# Substitutions in a nanobody against 8-oxo-dGTP diphosphatase

Target, 8-oxo-dGTP diphosphatase from Chlorobiaceae: MTHLAEQARFIIDFIIIFSALTTSYHIGNVVCAIIEREGRFLIARRPLGKHLARKWEFPGSKVETGESEAEALERELIEELGVRMEIVERLMPVEHCYADRSLRLIAFHCRIAAGAPNAGEHEELRWIDIGEADDYDFPEADLPILAEYRQKIAASVQSLPGKRRGTA

Starting nanobody, numbered sequentially from its first residue: EVQLVESGGGLVQAGGSLRLSCAASGSSVSSYNTGWYRQAPGKQRVVVASIFTSGRTAYSNSVKGRFTISRDNAKNTVYLQMNSLKPEDTAVYYCWLYRPGRPDYWGQGTQVTVSS

Modelled complex:
């Protein structure tokens, strides 16, 4: 059965190549927050040098060793904004691959449970409607997150035929 | 039924230190994430420090390296050690307990005043 042996070797070779690719990246998981308040969400401008000042992003941080995703997110929001959040929903992870490394970005739909966002001296905060999102320059890794959130908002507003006609 | 009582505030000169305490009753602090927020006159409230049920901590960038939050489960008490105090740290400091699916609980607050 030479065909079966060749197929098995091809599958094994693919698994070996895939394993080598997965062992070459060291960026790890990054979490970010879509902080919603009354139908708007918070975007932040990076406080780094003026060269990157035009980019807008969701607040986020790398997950540290031994830290859960929720702990990393809460730590970031306390560090950068001085707020405690409540997680509403974890969104679909986004894989962003380079030639020699990868990034796994996980967004969370959140609401503020305590505190009020405080923009630091080098940081601008803005509450925007999803319809305004196209007016802002986001990193490419964030675009699938925006797309999923846009669909989530649209689904929550749109009524499905007969869906809400349960018992009353 | 959960009650939080803050203490340890006061007047201190810039560069000085204070230790705030938050004694809890009616529930165990080990069952909650706990923390401190502050509100200065005419300013919005901000969270300054938290300690999670895991024991991990988080600090706002304005206090990181100067403040240390800790928890003594045997005394059912949360602490905030504040070092290298600045006039900008002047505020009412509030203790709180929180966890998903449960009500938040807040203390009465304790005044910290840092003179230049």

All structures and binding effects described here are computed, not measured, and experiments might show something different.

## p.Arg56Phe

If you make p.Arg56Phe in this binder, predicted binding to the target goes down. Arg56 lies in CDR2. In the starting design its side chain hydrogen-bonds to the backbone of the target's Thr65 and Gly66, rests against Gly66 and Glu67, and forms a salt bridge with Glu71. Phe56 still lies against Gly66 and Glu67, but every polar contact is gone. The binder's Phe52 gains a contact with target Arg75, which does not make up the difference. Probably an uncharged ring cannot replace a positive charge beside these acidic residues. The starting design remains the running best.

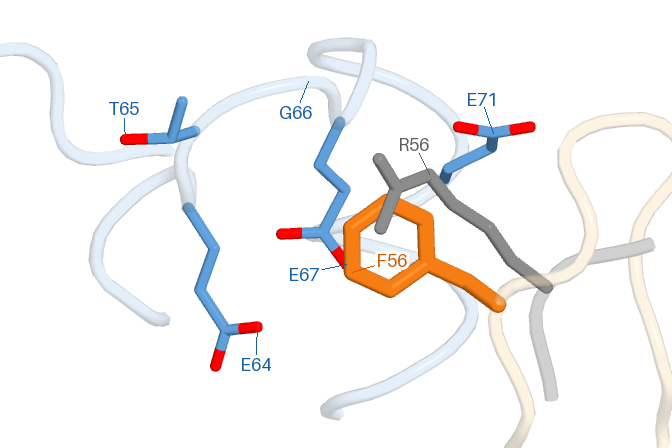
Close-up of p.Arg56Phe, with the old side chain in gray, the new one in orange and target residues Glu64, Thr65, Gly66, Glu67 and Glu71 in blue. These views use one predicted model apiece and draw its polar contacts as dashes; the text counts only contacts that most of the models share.

## p.Tyr98Trp

Relative to the running best, p.Tyr98Trp makes the candidate a poorer predicted binder of the target. Tyr98, in CDR3, hydrogen-bonds to the target's Glu74 and lies against both Glu74 and Arg84. Trp98 keeps the contacts with those two residues, but the model no longer shows a hydrogen bond to Glu74. The loss of that bond is the likeliest cost, since the larger aromatic surface brings no new partner. The starting design is kept.

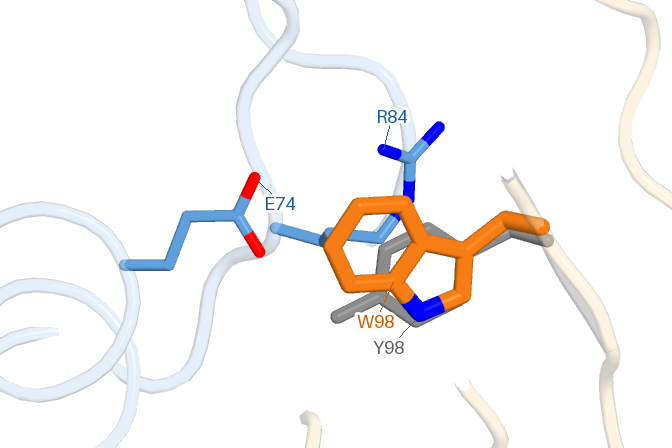
Close-up of p.Tyr98Trp with target residues Glu74 and Arg84.

## p.Tyr98Arg

In simulations of the complex with the target, the p.Tyr98Arg variant is predicted to bind less favorably than the running best. The substitution puts a positive charge at the same CDR3 position. Arg98 hydrogen-bonds to the backbone of the target's Met85 and rests against Glu86, but it gives up the bond to Glu74 and sits close to Arg84, which carries the same charge. Elsewhere in the binder, Val47 gains contact with Arg84 but loses its backbone hydrogen bond with Gly82, and Gln44 no longer touches Ala116. Repulsion between the two arginines plausibly outweighs the new contacts. The starting design still stands.

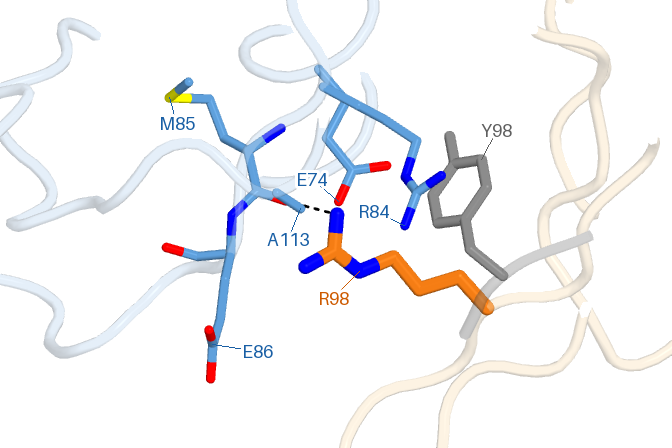
Close-up of p.Tyr98Arg with target residues Glu74, Arg84, Met85, Glu86 and Ala113.

## p.Ala58Ile + p.Asp104Glu

If you make p.Ala58Ile + p.Asp104Glu in this binder, predicted binding to the target goes down sharply. Ala58, in CDR2, nestles against the target's Arg75 and Ile78, while Asp104, in CDR3, forms a salt bridge with Arg84. The first substitution adds bulk; the second keeps the negative charge on a longer side chain. The model does not settle on a trustworthy placement for this candidate, so there are no new contacts to compare. Crowding at position 58 is a possible reason, but the pair cannot show which substitution is responsible. The running best is unchanged.

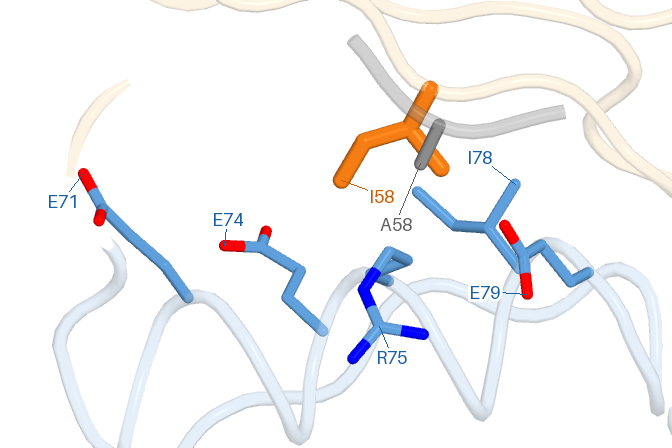
Close-up of p.Ala58Ile, from the candidate that also carries p.Asp104Glu, with target residues Glu71, Glu74, Arg75, Ile78 and Glu79.

## p.Tyr98Phe

Relative to the running best, p.Tyr98Phe makes the candidate a poorer predicted binder of the target. This substitution removes only the hydroxyl group of Tyr98. Phe98 keeps its contacts with the target's Glu74 and Arg84 and loses the hydrogen bond to Glu74, which probably accounts for at least part of the drop. Other changes accompany it: the binder's Lys64 loses its salt bridge with Glu79, Arg56 comes close to the like-charged Arg75, and Phe52 gains contact with Arg75. The starting design is retained.

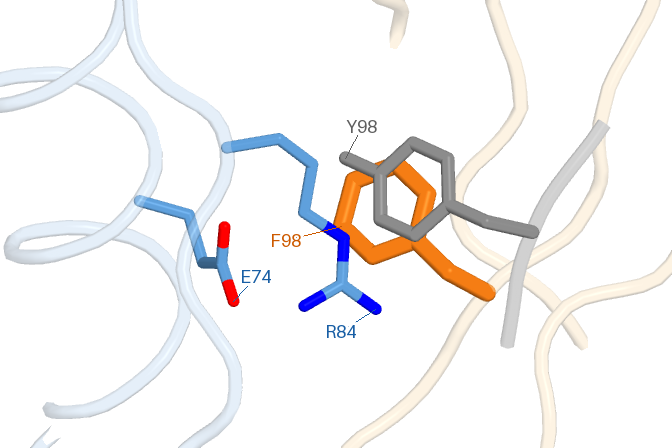
Close-up of p.Tyr98Phe with target residues Glu74 and Arg84.

## p.Arg56Tyr + p.Ala58Gly

In simulations of the complex with the target, the p.Arg56Tyr + p.Ala58Gly variant is predicted to bind far less favorably than the running best. Both positions are in CDR2. Arg56 supplies the salt bridge with the target's Glu71 and the hydrogen bonds to the backbone of Thr65 and Gly66; Ala58 supplies a small nonpolar contact with Arg75 and Ile78. Tyrosine removes the charge, and glycine removes the methyl group. No reliable arrangement emerges from the model, so the loss cannot be divided between the two. The starting design carries on.

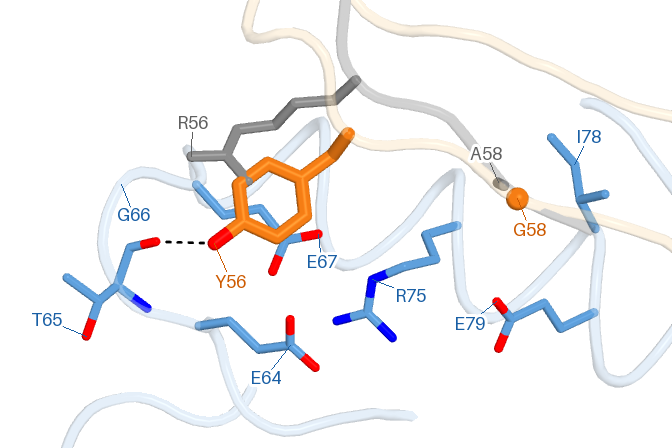
Close-up of p.Arg56Tyr + p.Ala58Gly with target residues Glu64, Thr65, Gly66, Glu67, Arg75, Ile78 and Glu79.

## p.Phe52Tyr

If you make p.Phe52Tyr in this binder, predicted binding to the target falls a long way. Phe52, in CDR2, lies against the target's Glu71 and Glu74. Tyrosine keeps the aromatic ring and adds one hydroxyl group. The prediction gives no dependable pose for the variant, so its contacts cannot explain so large a loss. One possibility is that the added polar group is poorly accommodated where the ring sits. The running best stays as it was.

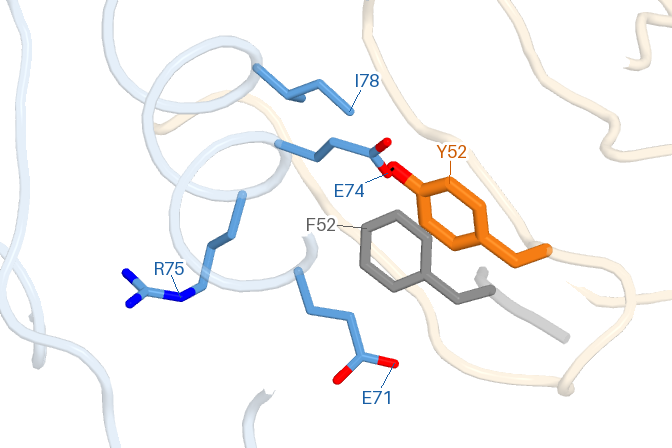
Close-up of p.Phe52Tyr with target residues Glu71, Glu74, Arg75 and Ile78.

## p.Thr57Trp + p.Asp104Leu

Relative to the running best, p.Thr57Trp + p.Asp104Leu makes the candidate a much poorer predicted binder of the target. Thr57, in CDR2, makes only slight contact with the target's Arg75, and tryptophan is far larger. Asp104, in CDR3, holds a salt bridge with Arg84 that an uncharged leucine cannot form. Losing that charge pair is a plausible part of the cost, but the modelled pose is too uncertain to confirm it, and the tryptophan may contribute as well. The starting design is kept once more.

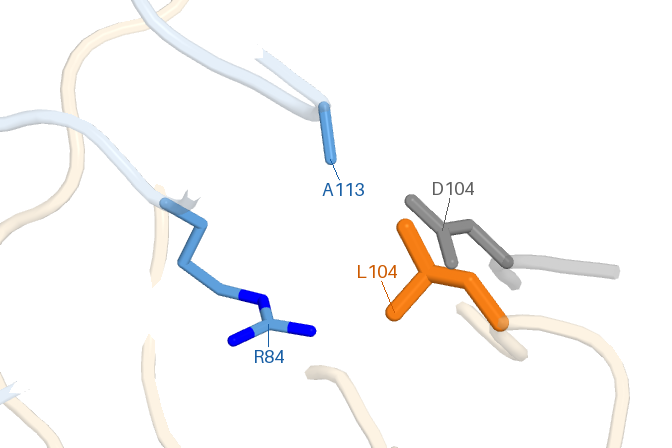
Close-up of p.Asp104Leu, from the candidate that also carries p.Thr57Trp, with target residues Arg84 and Ala113.

## p.Tyr98Ile

In simulations of the complex with the target, the p.Tyr98Ile variant is predicted to bind far less favorably than the running best. Isoleucine has neither the hydroxyl group that lets Tyr98 bond to the target's Glu74 nor the ring that lies against Glu74 and Arg84. The model finds no convincing placement for it. Tryptophan and phenylalanine, which keep a ring here, are predicted to cost less, so aromaticity probably matters at this position in addition to the hydrogen bond. The starting design remains in place.

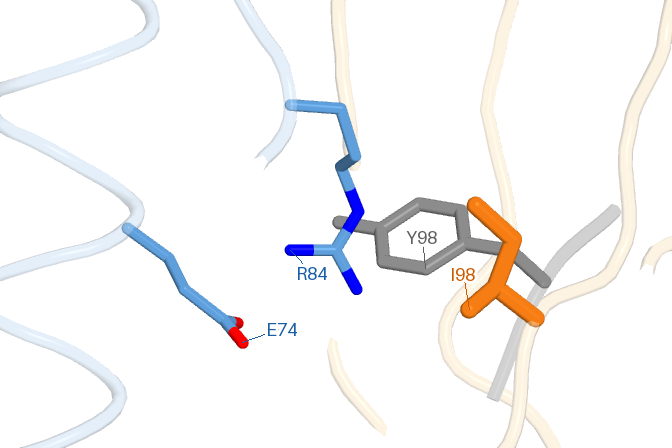
Close-up of p.Tyr98Ile with target residues Glu74 and Arg84.

## p.Phe52His + p.Ala58Met

If you make p.Phe52His + p.Ala58Met in this binder, predicted binding to the target drops steeply. Histidine replaces the nonpolar ring beside the target's Glu71 and Glu74 with a smaller, more polar one. Methionine puts a long side chain where Ala58 meets Arg75 and Ile78. Either change could disturb CDR2, but the predicted pose is not secure enough to separate them. The starting design is still the running best.

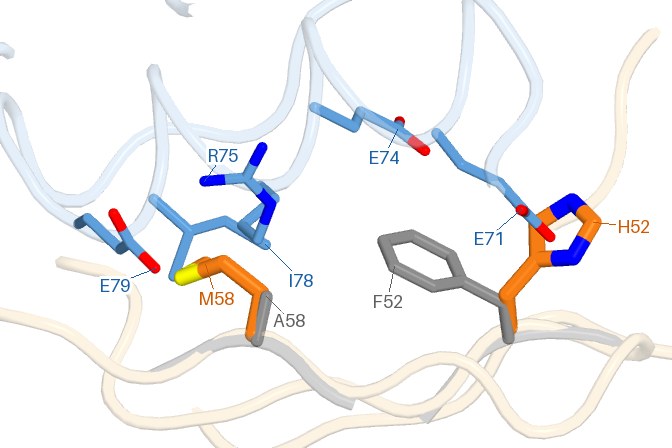
Close-up of p.Phe52His + p.Ala58Met, laid onto the earlier design's pose, with target residues Glu71, Glu74, Arg75, Ile78 and Glu79.

## p.Arg102Ser + p.Asp104Glu

Relative to the running best, p.Arg102Ser + p.Asp104Glu makes the candidate a better predicted binder of the target. Both positions are in CDR3. Residue 102 has no steady target contact before or after. Glu104 keeps the salt bridge with the target's Arg84 and also lies against it, as the longer acidic side chain may allow.

The whole pose shifts. The binder's Arg45 gains a backbone hydrogen bond with Gly115, Phe52 reaches Arg75 and Tyr98 reaches Glu86. In exchange, Gln44 loses Ala116, Val47 loses its backbone bond with Gly82, and Lys64 loses its salt bridge with Glu79. The gain belongs to the pair, as neither substitution is tested alone. This candidate becomes the running best.

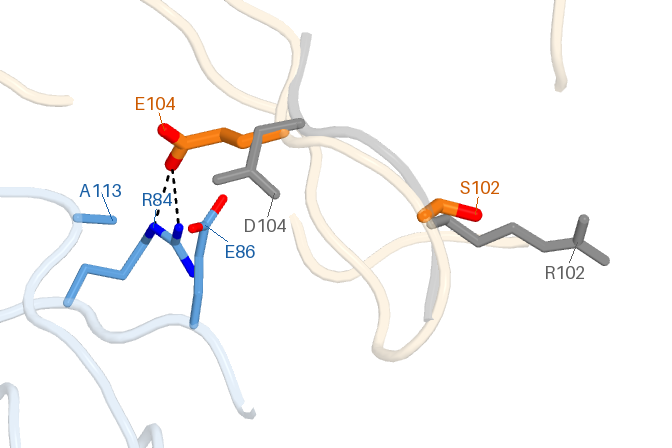
Close-up of p.Arg102Ser + p.Asp104Glu, with the old binder laid onto the new pose and target residues Arg84, Glu86 and Ala113.

## p.Arg56Tyr

In simulations of the complex with the target, the p.Arg56Tyr variant is predicted to bind far less favorably than the running best. In the shifted pose, Arg56 forms a salt bridge with the target's Glu64, hydrogen-bonds to the backbone of Thr65 and lies against Glu67, despite the nearby like charge of Arg75. Tyr56 keeps the bond to Thr65 and touches Glu64 and Glu67, but has no charge to offer them. The binder's Tyr98 also loses its contact with Glu86 and its hydrogen bond to the backbone of Ile87. The missing positive charge is the likeliest reason for the loss. The p.Arg102Ser + p.Asp104Glu design is kept.

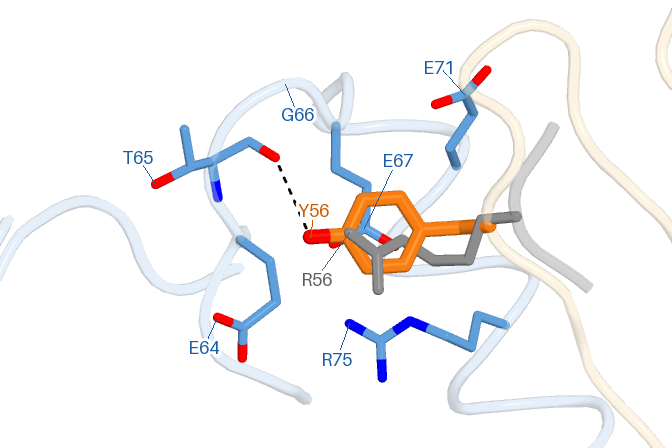
Close-up of p.Arg56Tyr with target residues Glu64, Thr65, Gly66, Glu67, Glu71 and Arg75.

## p.Pro100Trp

If you make p.Pro100Trp in this binder, predicted binding to the target goes up. Pro100, in CDR3, only grazes the target's Ala70 and Ile87. Trp100 rests against Ile87, Arg90 and Phe108. A large aromatic side chain probably suits this patch because it can cover the nonpolar surface of Ile87 and Phe108. The substitution is carried forward, and the design containing it is the new running best.

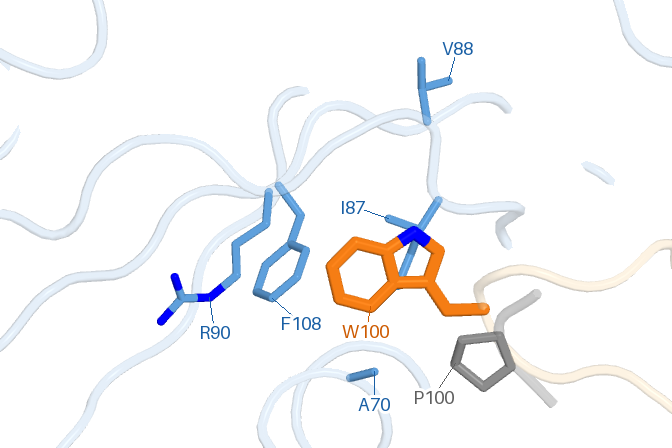
Close-up of p.Pro100Trp with target residues Ala70, Ile87, Val88, Arg90 and Phe108.

## p.Asn33Ser

Relative to the running best, p.Asn33Ser makes the candidate a better predicted binder of the target. Asn33, in CDR1, hydrogen-bonds to the target's Glu74, and the smaller Ser33 does the same. The only other recorded change is a loss: the binder's Arg45 no longer hydrogen-bonds to the backbone of Ala113. The contacts therefore do not explain the improvement. Ser33 is carried forward in the new running best.

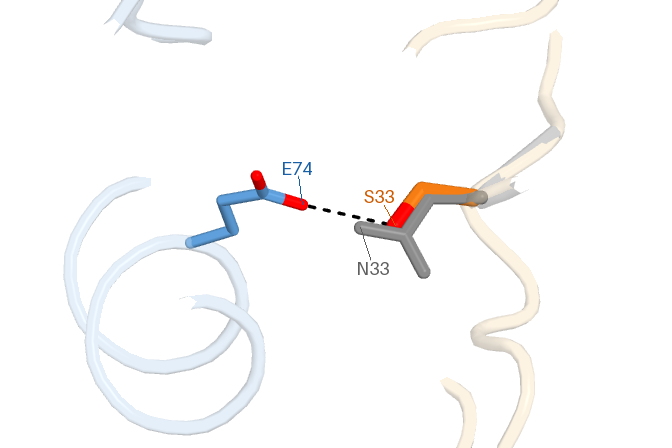
Close-up of p.Asn33Ser with target residue Glu74.

## p.Ala58His

In simulations of the complex with the target, the p.Ala58His variant is predicted to bind far less favorably than the running best. Ala58 now touches the target's Arg75, Ile78 and Glu79. Histidine is larger and more polar, and the model cannot place the variant with confidence. Here position 58 is changed alone, so the loss follows from this substitution, and its extra size is a likely reason. The design with Ser33 is retained.

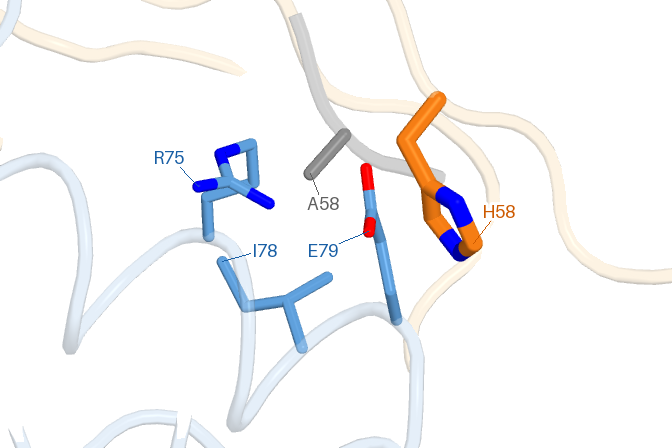
Close-up of p.Ala58His with target residues Arg75, Ile78 and Glu79.

## p.Ser54Asp

If you make p.Ser54Asp in this binder, predicted binding to the target goes down. Ser54, in CDR2, hydrogen-bonds to the target's Glu71. Asp54 loses that bond and places a second negative charge close to Glu71, so repulsion is the probable cause. The binder's Arg45 regains its hydrogen bond to the backbone of Ala113, and Thr53 now touches Glu71, but neither offsets the loss. The running best does not change.

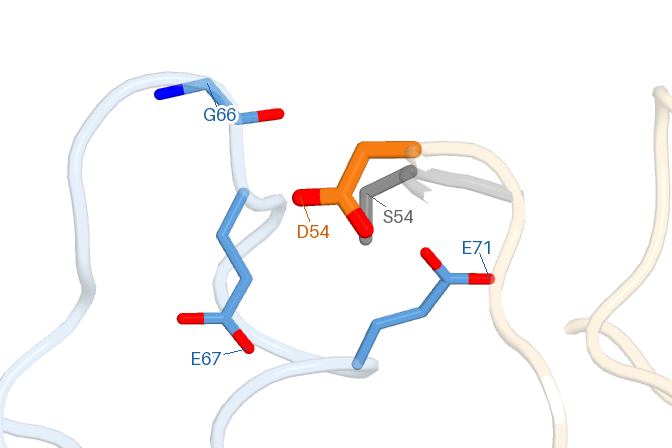
Close-up of p.Ser54Asp with target residues Gly66, Glu67 and Glu71.

## The overall best design

The best design overall is the one completed by p.Asn33Ser. It combines p.Asn33Ser, p.Pro100Trp, p.Arg102Ser and p.Asp104Glu, and is predicted to bind far better than the starting nanobody.

Final nanobody: EVQLVESGGGLVQAGGSLRLSCAASGSSVSSYSTGWYRQAPGKQRVVVASIFTSGRTAYSNSVKGRFTISRDNAKNTVYLQMNSLKPEDTAVYYCWLYRWGSPEYWGQGTQVTVSS

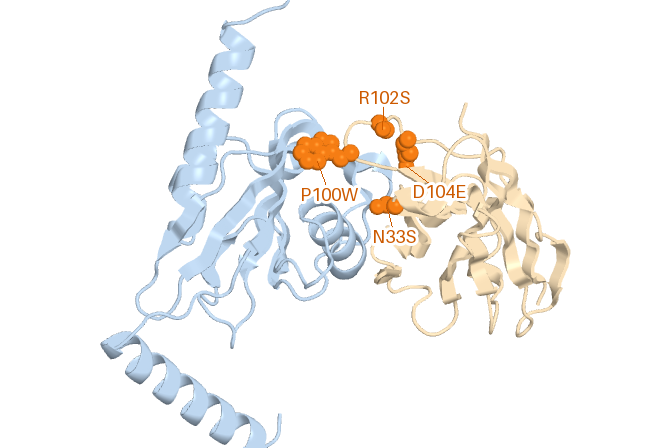
The whole final complex, with the target in pale blue, the binder in pale orange and the side chains that differ from the start as orange spheres.

## What this target wants from a binder

The predictions favor a binder that matches the target's charges and keeps aromatic rings at a few fixed places. Position 56 calls for arginine, facing the acidic stretch around Glu64, Glu67 and Glu71; phenylalanine and tyrosine are both predicted to fare worse there alone. Position 54 favors a small, neutral hydrogen-bonding side chain such as serine, and an acid beside Glu71 is best avoided.

At position 98, tyrosine is preferred to tryptophan, phenylalanine, arginine and isoleucine. It offers both a ring and a hydrogen bond, and a positive charge near Arg84 appears unfavorable. Position 52 favors phenylalanine, since even tyrosine is predicted to cost a great deal. Position 58 favors alanine: histidine alone is predicted to fare far worse, while isoleucine, methionine and glycine were tried only alongside other substitutions and remain less certain.

Position 104 appears to need an acid to pair with Arg84. Glutamate is part of the best design, but it arrived with Ser102, and its earlier pairing with Ile58 did badly, so its own effect is unresolved. Position 100 rewards a large aromatic side chain that covers Ile87 and Phe108. Position 33 favors serine over asparagine, for reasons the contacts leave open.